The starting design was an antibody Fv modelled against the serine-protein kinase RsbW from Alphaproteobacteria. It sat on a patch of strands and loops, which it reached with all three heavy-chain CDRs and with CDR-L1 and CDR-L3. All structures and binding outcomes here were predicted by a model, and none was measured experimentally.

Target: MEDTRLDIAATAENLKEIRQFVRNYIDKCGGLDQYKDELVLAIDEACQNVVRHAYKDIKGEIALKLSFKNNEFIVTVEDDGTPAIPEKIKPRNLDDVKPGGLGTFFINQIMDSVSFQLSSPHWTNCLIMKKKIK

Starting design: VH: EVKLVESGGGLVKLGGSLKLSCAASGFTFSSSRFSWVRQTPEKRLELVAAIGTSSSAIYYPDTVKGLFTISRDNAKNTLYLQMSRLKSEDTALYYCTRWSVDDDDPDNGPYWGQGTSVTVSS VL: DIVLTQSTSSLSASLGDRVTITCRASQDIYNKLSWYQQRPDGTVKLLIYYTSSLQSGVPSRFSGSGSGTDYSLTITNLEQEDIATYFCQQILSFFLFTFGGGTKLEIK

The two are predicted to dock like this:
Amino acid sequence: MEDTRLDIAATAENLKEIRQFVRNYIDKCGGLDQYKDELVLAIDEACQNVVRHAYKDIKGEIALKLSFKNNEFIVTVEDDGTPAIPEKIKPRNLDDVKPGGLGTFFINQIMDSVSFQLSSPHWTNCLIMKKKIK
Amino acid sequence: EVKLVESGGGLVKLGGSLKLSCAASGFTFSSSRFSWVRQTPEKRLELVAAIGTSSSAIYYPDTVKGLFTISRDNAKNTLYLQMSRLKSEDTALYYCTRWSVDDDDPDNGPYWGQGTSVTVSS
Amino acid sequence: DIVLTQSTSSLSASLGDRVTITCRASQDIYNKLSWYQQRPDGTVKLLIYYTSSLQSGVPSRFSGSGSGTDYSLTITNLEQEDIATYFCQQILSFFLFTFGGGTKLEIK
Repeated sequence: MEDTRLDIAATAENLKEIRQFVRNYIDKCGGLDQYKDELVLAIDEACQNVVRHAYKDIKGEIALKLSFKNNEFIVTVEDDGTPAIPEKIKPRNLDDVKPGGLGTFFINQIMDSVSFQLSSPHWTNCLIMKKKIK
Repeated sequence: EVKLVESGGGLVKLGGSLKLSCAASGFTFSSSRFSWVRQTPEKRLELVAAIGTSSSAIYYPDTVKGLFTISRDNAKNTLYLQMSRLKSEDTALYYCTRWSVDDDDPDNGPYWGQGTSVTVSS
Repeated sequence: DIVLTQSTSSLSASLGDRVTITCRASQDIYNKLSWYQQRPDGTVKLLIYYTSSLQSGVPSRFSGSGSGTDYSLTITNLEQEDIATYFCQQILSFFLFTFGGGTKLEIK
């Protein structure tokens, strides 16, 4: 399946459009029906974290990239928000950057790999989530 | 080839208004981010406005917030800066800059136009 | 509010010389630092991005280095066309980028 990309303002109002974009991509991939609702949930929680935490006084953006190759679903969520606190950059997950905990729990239960980095040349924060489809 | 051509600069009286344009070609305008950067007579470079691929993702520094408005017209491949209530410290050379958002783009730096000069006189 | 300090505002050197221009950031910028050349006619050209990556078409006598808060641009074998002002820029966030004060290079 061809890789796809969505660049969109990081607002609560746009989360519905993000979910629909993800559903449409998953439908086009085929063979992902049993994973669809949980993949949408994981991506929705990741984007909610950007909306709540990444931007202060500015209306920022989310870059969402989706890939399905070799039975591996890969999601990249990027933003231009405040850089994550250094101790939260450790190769763990996003649960160290938020108070709620429940959304991060779902991401870690759904995805096989969740990593975070500051190394993108065009974006500040980069979250990468992967799931191997059997 | 990427081209950015600023226009609309000139002499304007204190308190006046001016609209700058940046005509762009040689890249996909709608998937680019843009900023206006000015160079003061003291040769300092300052960000004055930034706009994302979404027209609602916008930033202004406090020095121009409420006075300048950045906008983009994707159908015309044109970036704008509307300036209002101009002050002497707004005298500068105004550059348009274009930024890629694609991590696969081997050309990672912004492209700059030649600039358009704004002089605010009393 | 990331301040970049180029401690040298003006620099004079001879053809063939090696010069180093420094840039210090007020906080860690995670190697997201670029160097620009502004020629006397006002044209601005990217030289180095991501601390040490050479932009296409830029001569290899330009190089960048650094990490954390301390960065530098090195120009070797200076040529007449290197007469310019050199600016560093941090781009930790696209919406909040800032520039150094510039270093004017003259060749005698």

Binder residues carry H: or L: for the heavy or light chain, and target residues have no prefix. Numbering is sequential along each chain and follows no antibody scheme.

At the start, H:R33 formed a salt bridge with D80, while CDR-H2 lay along I58 to E61. CDR-H3 reached R5, K65 and the loop from P121 to W123. On the light chain, CDR-L1 met L118 and W123, and CDR-L3 touched I58, G60, D80, P83 and T124.

Round 1 tried L:F94L in CDR-L3, where the phenylalanine only grazed D80. Predicted binding was far weaker than for the starting design, and the variant could not be placed with confidence. So slight a contact does not explain the loss, though the ring may have helped shape the loop.

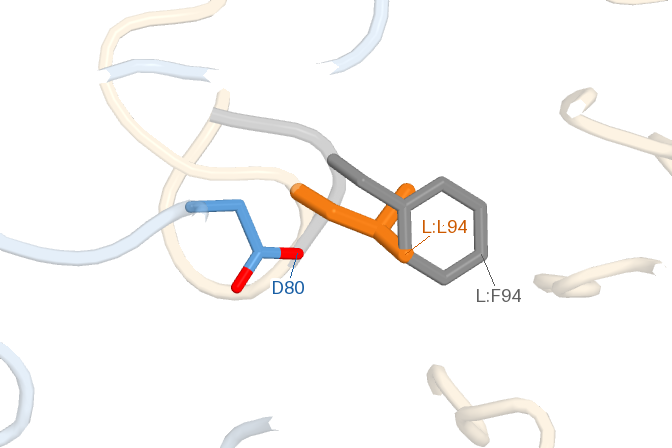
L:F94L beside D80, with the old side chain in gray, the new one in orange and the target in blue. Throughout, dashed lines are the polar contacts of just the one model drawn; the text counts only contacts that most of the models share.

Round 2 made the swap L:K32I in CDR-L1, replacing a lysine that hydrogen-bonded to the W123 backbone. It underperformed badly in silico, so the starting design remained the running best. No reliable pose emerged. An isoleucine side chain cannot donate a hydrogen bond, which probably cost the light chain an anchor.

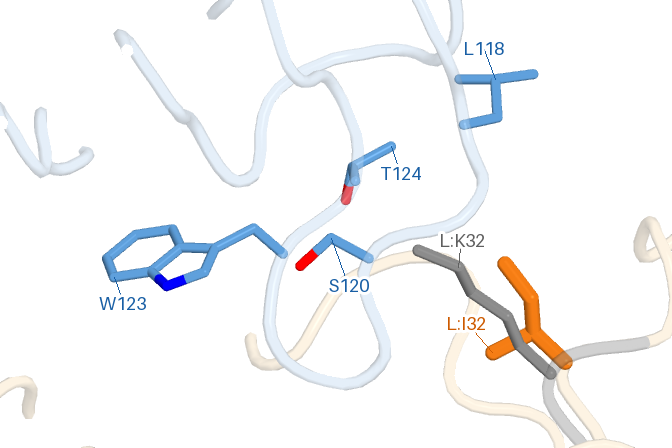
L:K32I laid onto the earlier design's pose, with L118, S120, W123 and T124.

Round 3 tested H:T53V in CDR-H2, where threonine hydrogen-bonded to E61 through both its backbone and its side chain. Predicted binding was stronger, and the variant became the running best. Valine kept the backbone bond and rested against D7, while L:Y49 gained contact with P121. Valine is about the size of threonine, so nonpolar packing may have been worth more here than the hydroxyl.

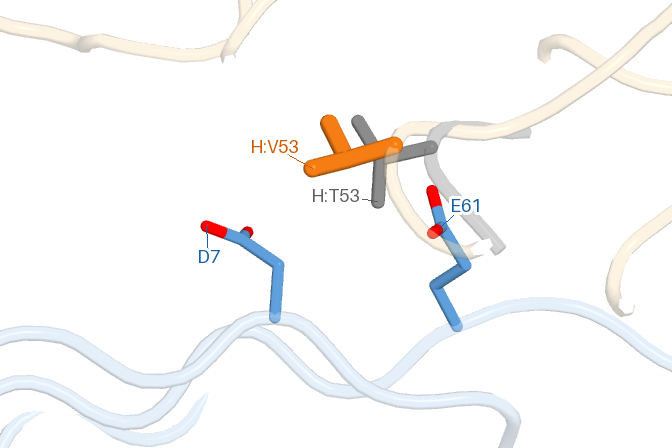
H:T53V with the target's D7 and E61.

Round 4 introduced H:R33I in CDR-H1. In the running best, this arginine formed salt bridges with E61 and D80, hydrogen-bonded to the H122 backbone and lay against W123. The swap underperformed by a wide margin in silico and was dropped. The model found no convincing placement, plausibly because a short, neutral side chain could not span the two acidic residues.

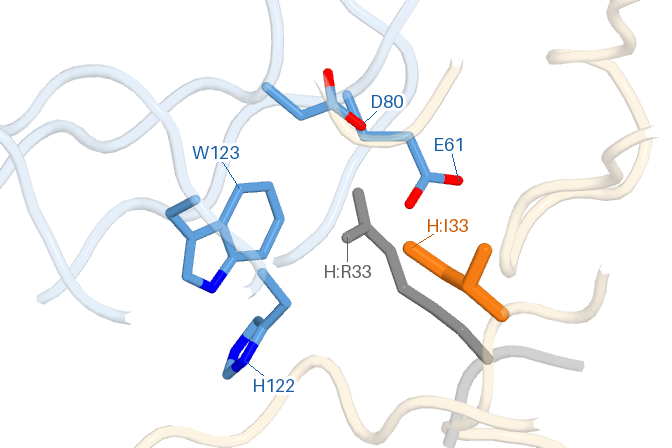
H:R33I with E61, D80, H122 and W123.

Round 5 put H:R33P at the same site between E61 and D80. Predicted binding fell far below that of the running best, and the arginine stayed. The pose was again uncertain. Proline may have distorted the backbone, but the loss of charge and reach that it shared with isoleucine was the simpler explanation.

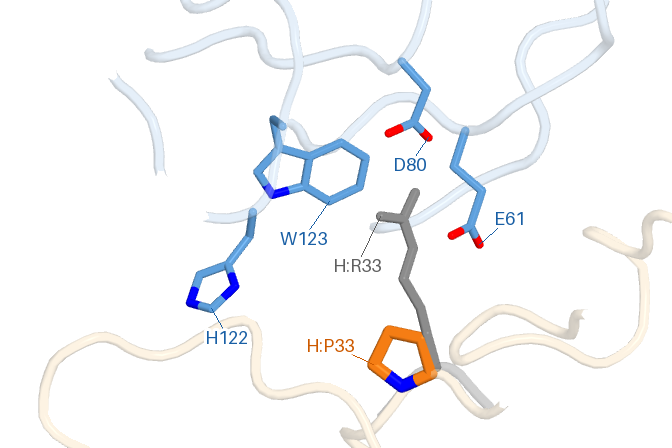
H:R33P overlaid on the earlier design's pose, among E61, D80, H122 and W123.

Round 6 revisited CDR-H2 with H:V53Y, replacing the valine that touched D7 and bonded to E61 through its backbone. Predicted binding was much weaker, so valine was retained. There was no trustworthy pose to inspect. Since threonine and valine both fitted, the space beside these target strands was probably too tight for an aromatic ring.

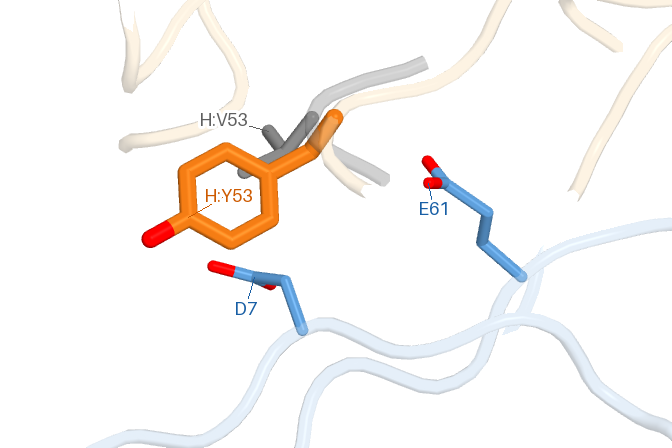
H:V53Y next to D7 and E61.

Round 7 tried L:L92S in CDR-L3, where leucine leaned on P83 and made a backbone hydrogen bond to T124. The variant underperformed the running best in silico and was set aside. Serine kept the T124 bond but lost the P83 contact. Elsewhere, L:F94 gained a backbone bond to D80 and H:R33 lost its bond to H122. A small polar side chain likely left the nonpolar ring of P83 less well covered.

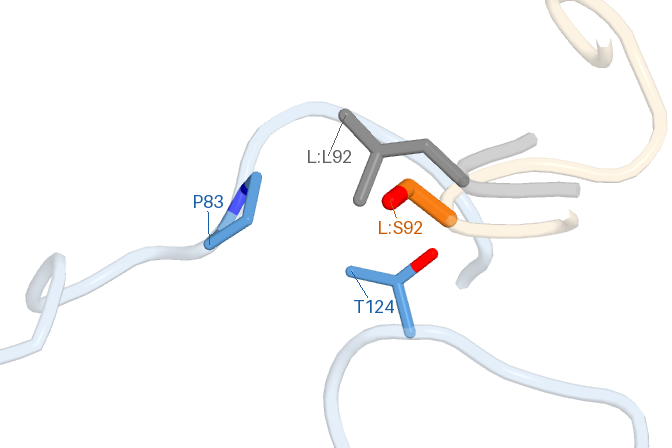
L:L92S with P83 and T124.

Round 8 made the swap H:D103E in CDR-H3. The aspartate hydrogen-bonded to S120 and sat near the like charge of E78. Predicted binding weakened, and the swap was not kept. Glutamate still bonded to S120, also packed against it and was no longer close to E78, but neighbouring H:D102 lost its backbone bond to H122. The longer side chain may have nudged the loop out of position.

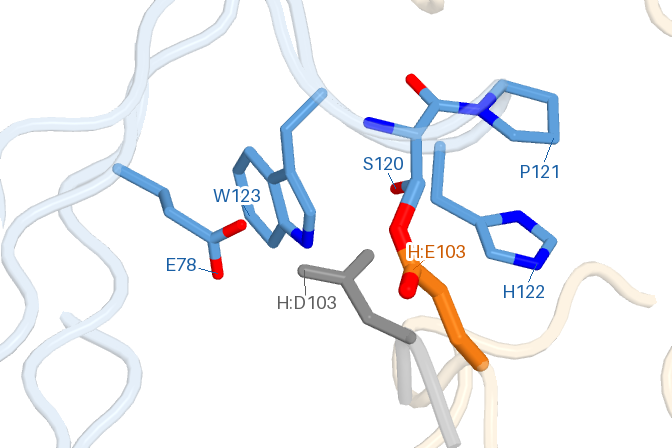
H:D103E with E78, S120, P121, H122 and W123.

Round 9 tested H:S100A, also in CDR-H3, at a serine that held H122 through a backbone hydrogen bond. This variant outperformed the running best in silico and replaced it. Alanine preserved that bond, while H:D102 gained salt bridges with R5 and K65 and H:D103 gained a hydrogen bond to H122. The hydroxyl was apparently dispensable, and removing it may have let the loop present its acidic residues better.

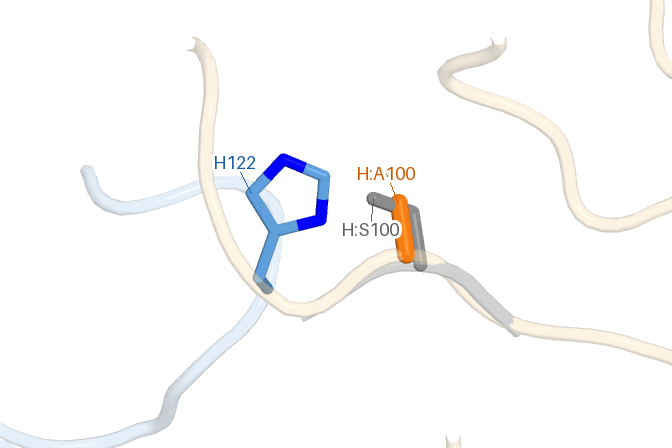
H:S100A beside H122.

Round 10 introduced H:D102E at the aspartate now paired with R5 and K65. Predicted binding was essentially unchanged, and the running best stood. Glutamate kept the R5 salt bridge and lost the one to K65, but it packed against R5 and made a backbone bond to H122. L:F95 also picked up contact with G60. These gains and losses seem to have cancelled out.

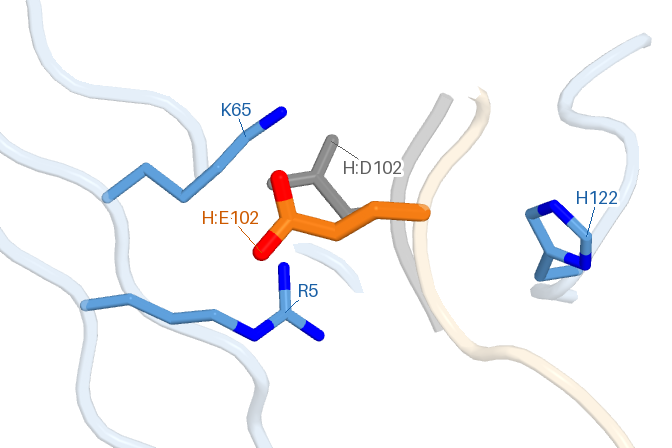
H:D102E with R5, K65 and H122.

Round 11 replaced the same partner of R5 and K65 through H:D102Y. In silico it underperformed heavily, and aspartate was retained. Like glutamate, tyrosine lay against R5 and bonded to H122 through its backbone, but it formed no salt bridge, and H:D103 lost its bond to H122. The comparison suggested that negative charge mattered beside this basic pair, although the ring's bulk may also have hurt.

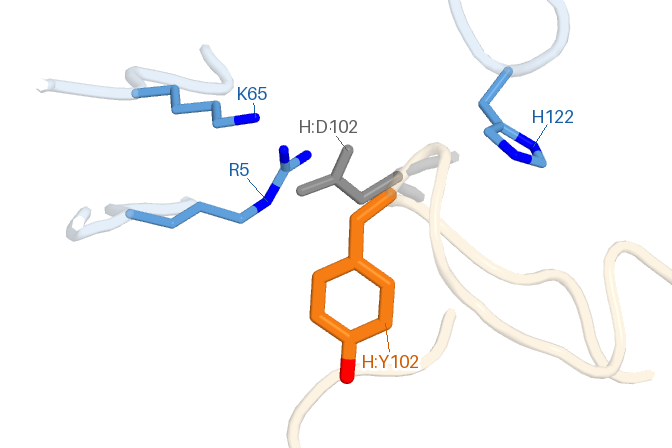
H:D102Y with R5, K65 and H122.

Round 12 tried L:S93Q in CDR-L3, where serine touched D80 and hydrogen-bonded to its backbone. Predicted binding grew stronger, making this the running best. Glutamine bonded to the backbones of both D80 and G81 and packed against G81. H:D102 gained packing with R5 and L:F95 with G60, while H:R33 lost its bond to H122. The longer amide side chain probably reached more of the exposed backbone in this target loop.

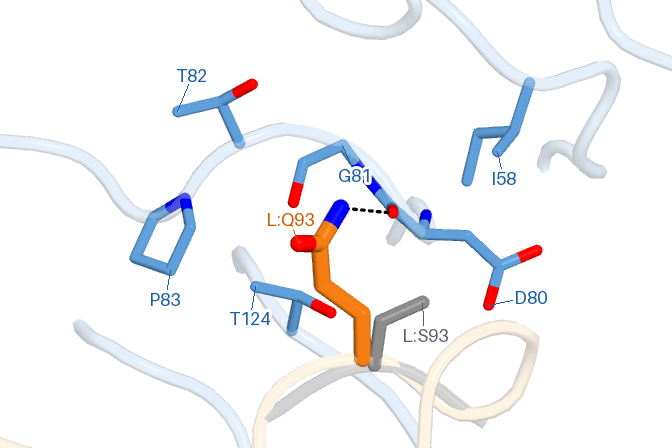
L:S93Q with I58, D80, G81, T82, P83 and T124.

Round 13 tested H:R33S at the arginine that still bridged E61 and D80 and rested on W123. The swap left predicted binding far weaker and was discarded. The complex could not be modelled with confidence. A small polar residue had thus failed as isoleucine and proline had, which pointed to a need for arginine's charge and length.

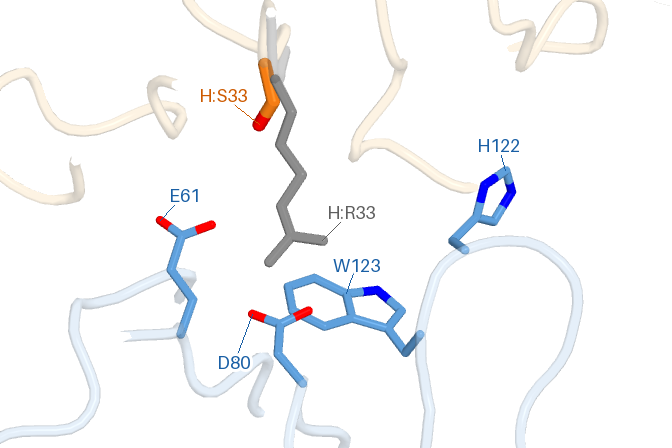
H:R33S laid onto the earlier design's pose, with E61, D80, H122 and W123.

Round 14 made the swap H:V101T in CDR-H3, where valine packed against R5 and W123 and bonded to both through its backbone. It performed on a par with the running best in silico and was not carried forward. Threonine kept both bonds and the W123 packing but lost the R5 packing, while H:D104 gained a salt bridge with K65. Backbone bonding and a small branched shape probably counted for more than polarity.

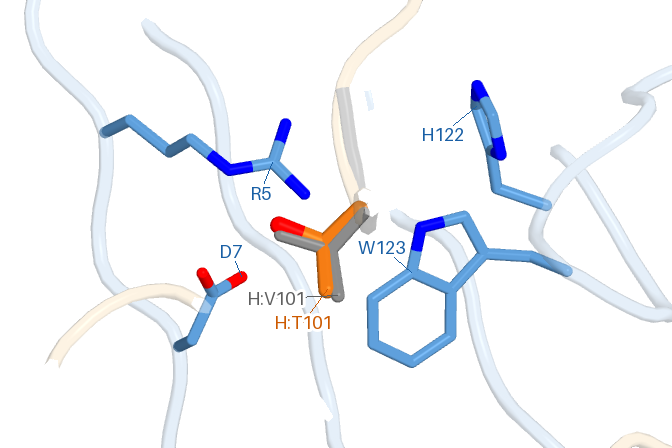
H:V101T with R5, D7, H122 and W123.

The best design overall came from round 12 and carried H:T53V/H:S100A/L:S93Q. It far outperformed the starting design in silico, and its interface was predicted with confidence.

Final design: VH: EVKLVESGGGLVKLGGSLKLSCAASGFTFSSSRFSWVRQTPEKRLELVAAIGVSSSAIYYPDTVKGLFTISRDNAKNTLYLQMSRLKSEDTALYYCTRWAVDDDDPDNGPYWGQGTSVTVSS VL: DIVLTQSTSSLSASLGDRVTITCRASQDIYNKLSWYQQRPDGTVKLLIYYTSSLQSGVPSRFSGSGSGTDYSLTITNLEQEDIATYFCQQILQFFLFTFGGGTKLEIK

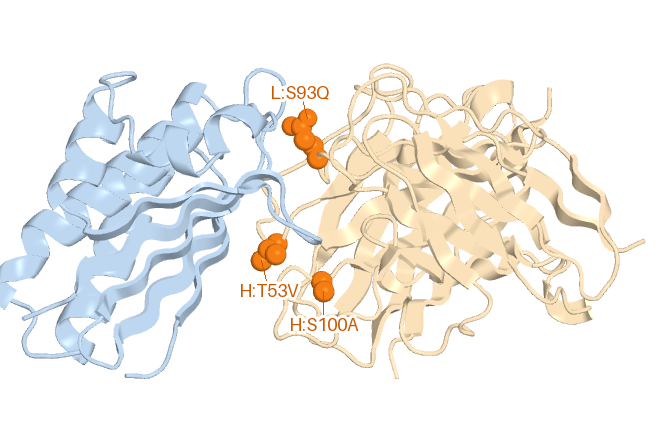
The whole final complex, with the target in pale blue, the binder in pale orange and the side chains of H:T53V/H:S100A/L:S93Q as orange spheres.

Against this target, the predictions favored matched charges at two sites: arginine at H:33 for E61 and D80, and an acidic residue at H:102 beside R5 and K65. They also favored long hydrogen-bond donors facing the target's loop backbones, with lysine at L:32 for W123 and glutamine at L:93 for D80 and G81. Compact residues suited three heavy-chain positions: valine at H:53, alanine at H:100, and valine or threonine at H:101. In CDR-L3, leucine at L:92 covered P83, and phenylalanine was preferred at L:94 despite little direct contact. The changes to avoid were removing the charged side chain at H:33, H:102 or L:32, placing a bulky ring at H:53, shrinking L:92 or L:94, and lengthening the aspartate at H:103.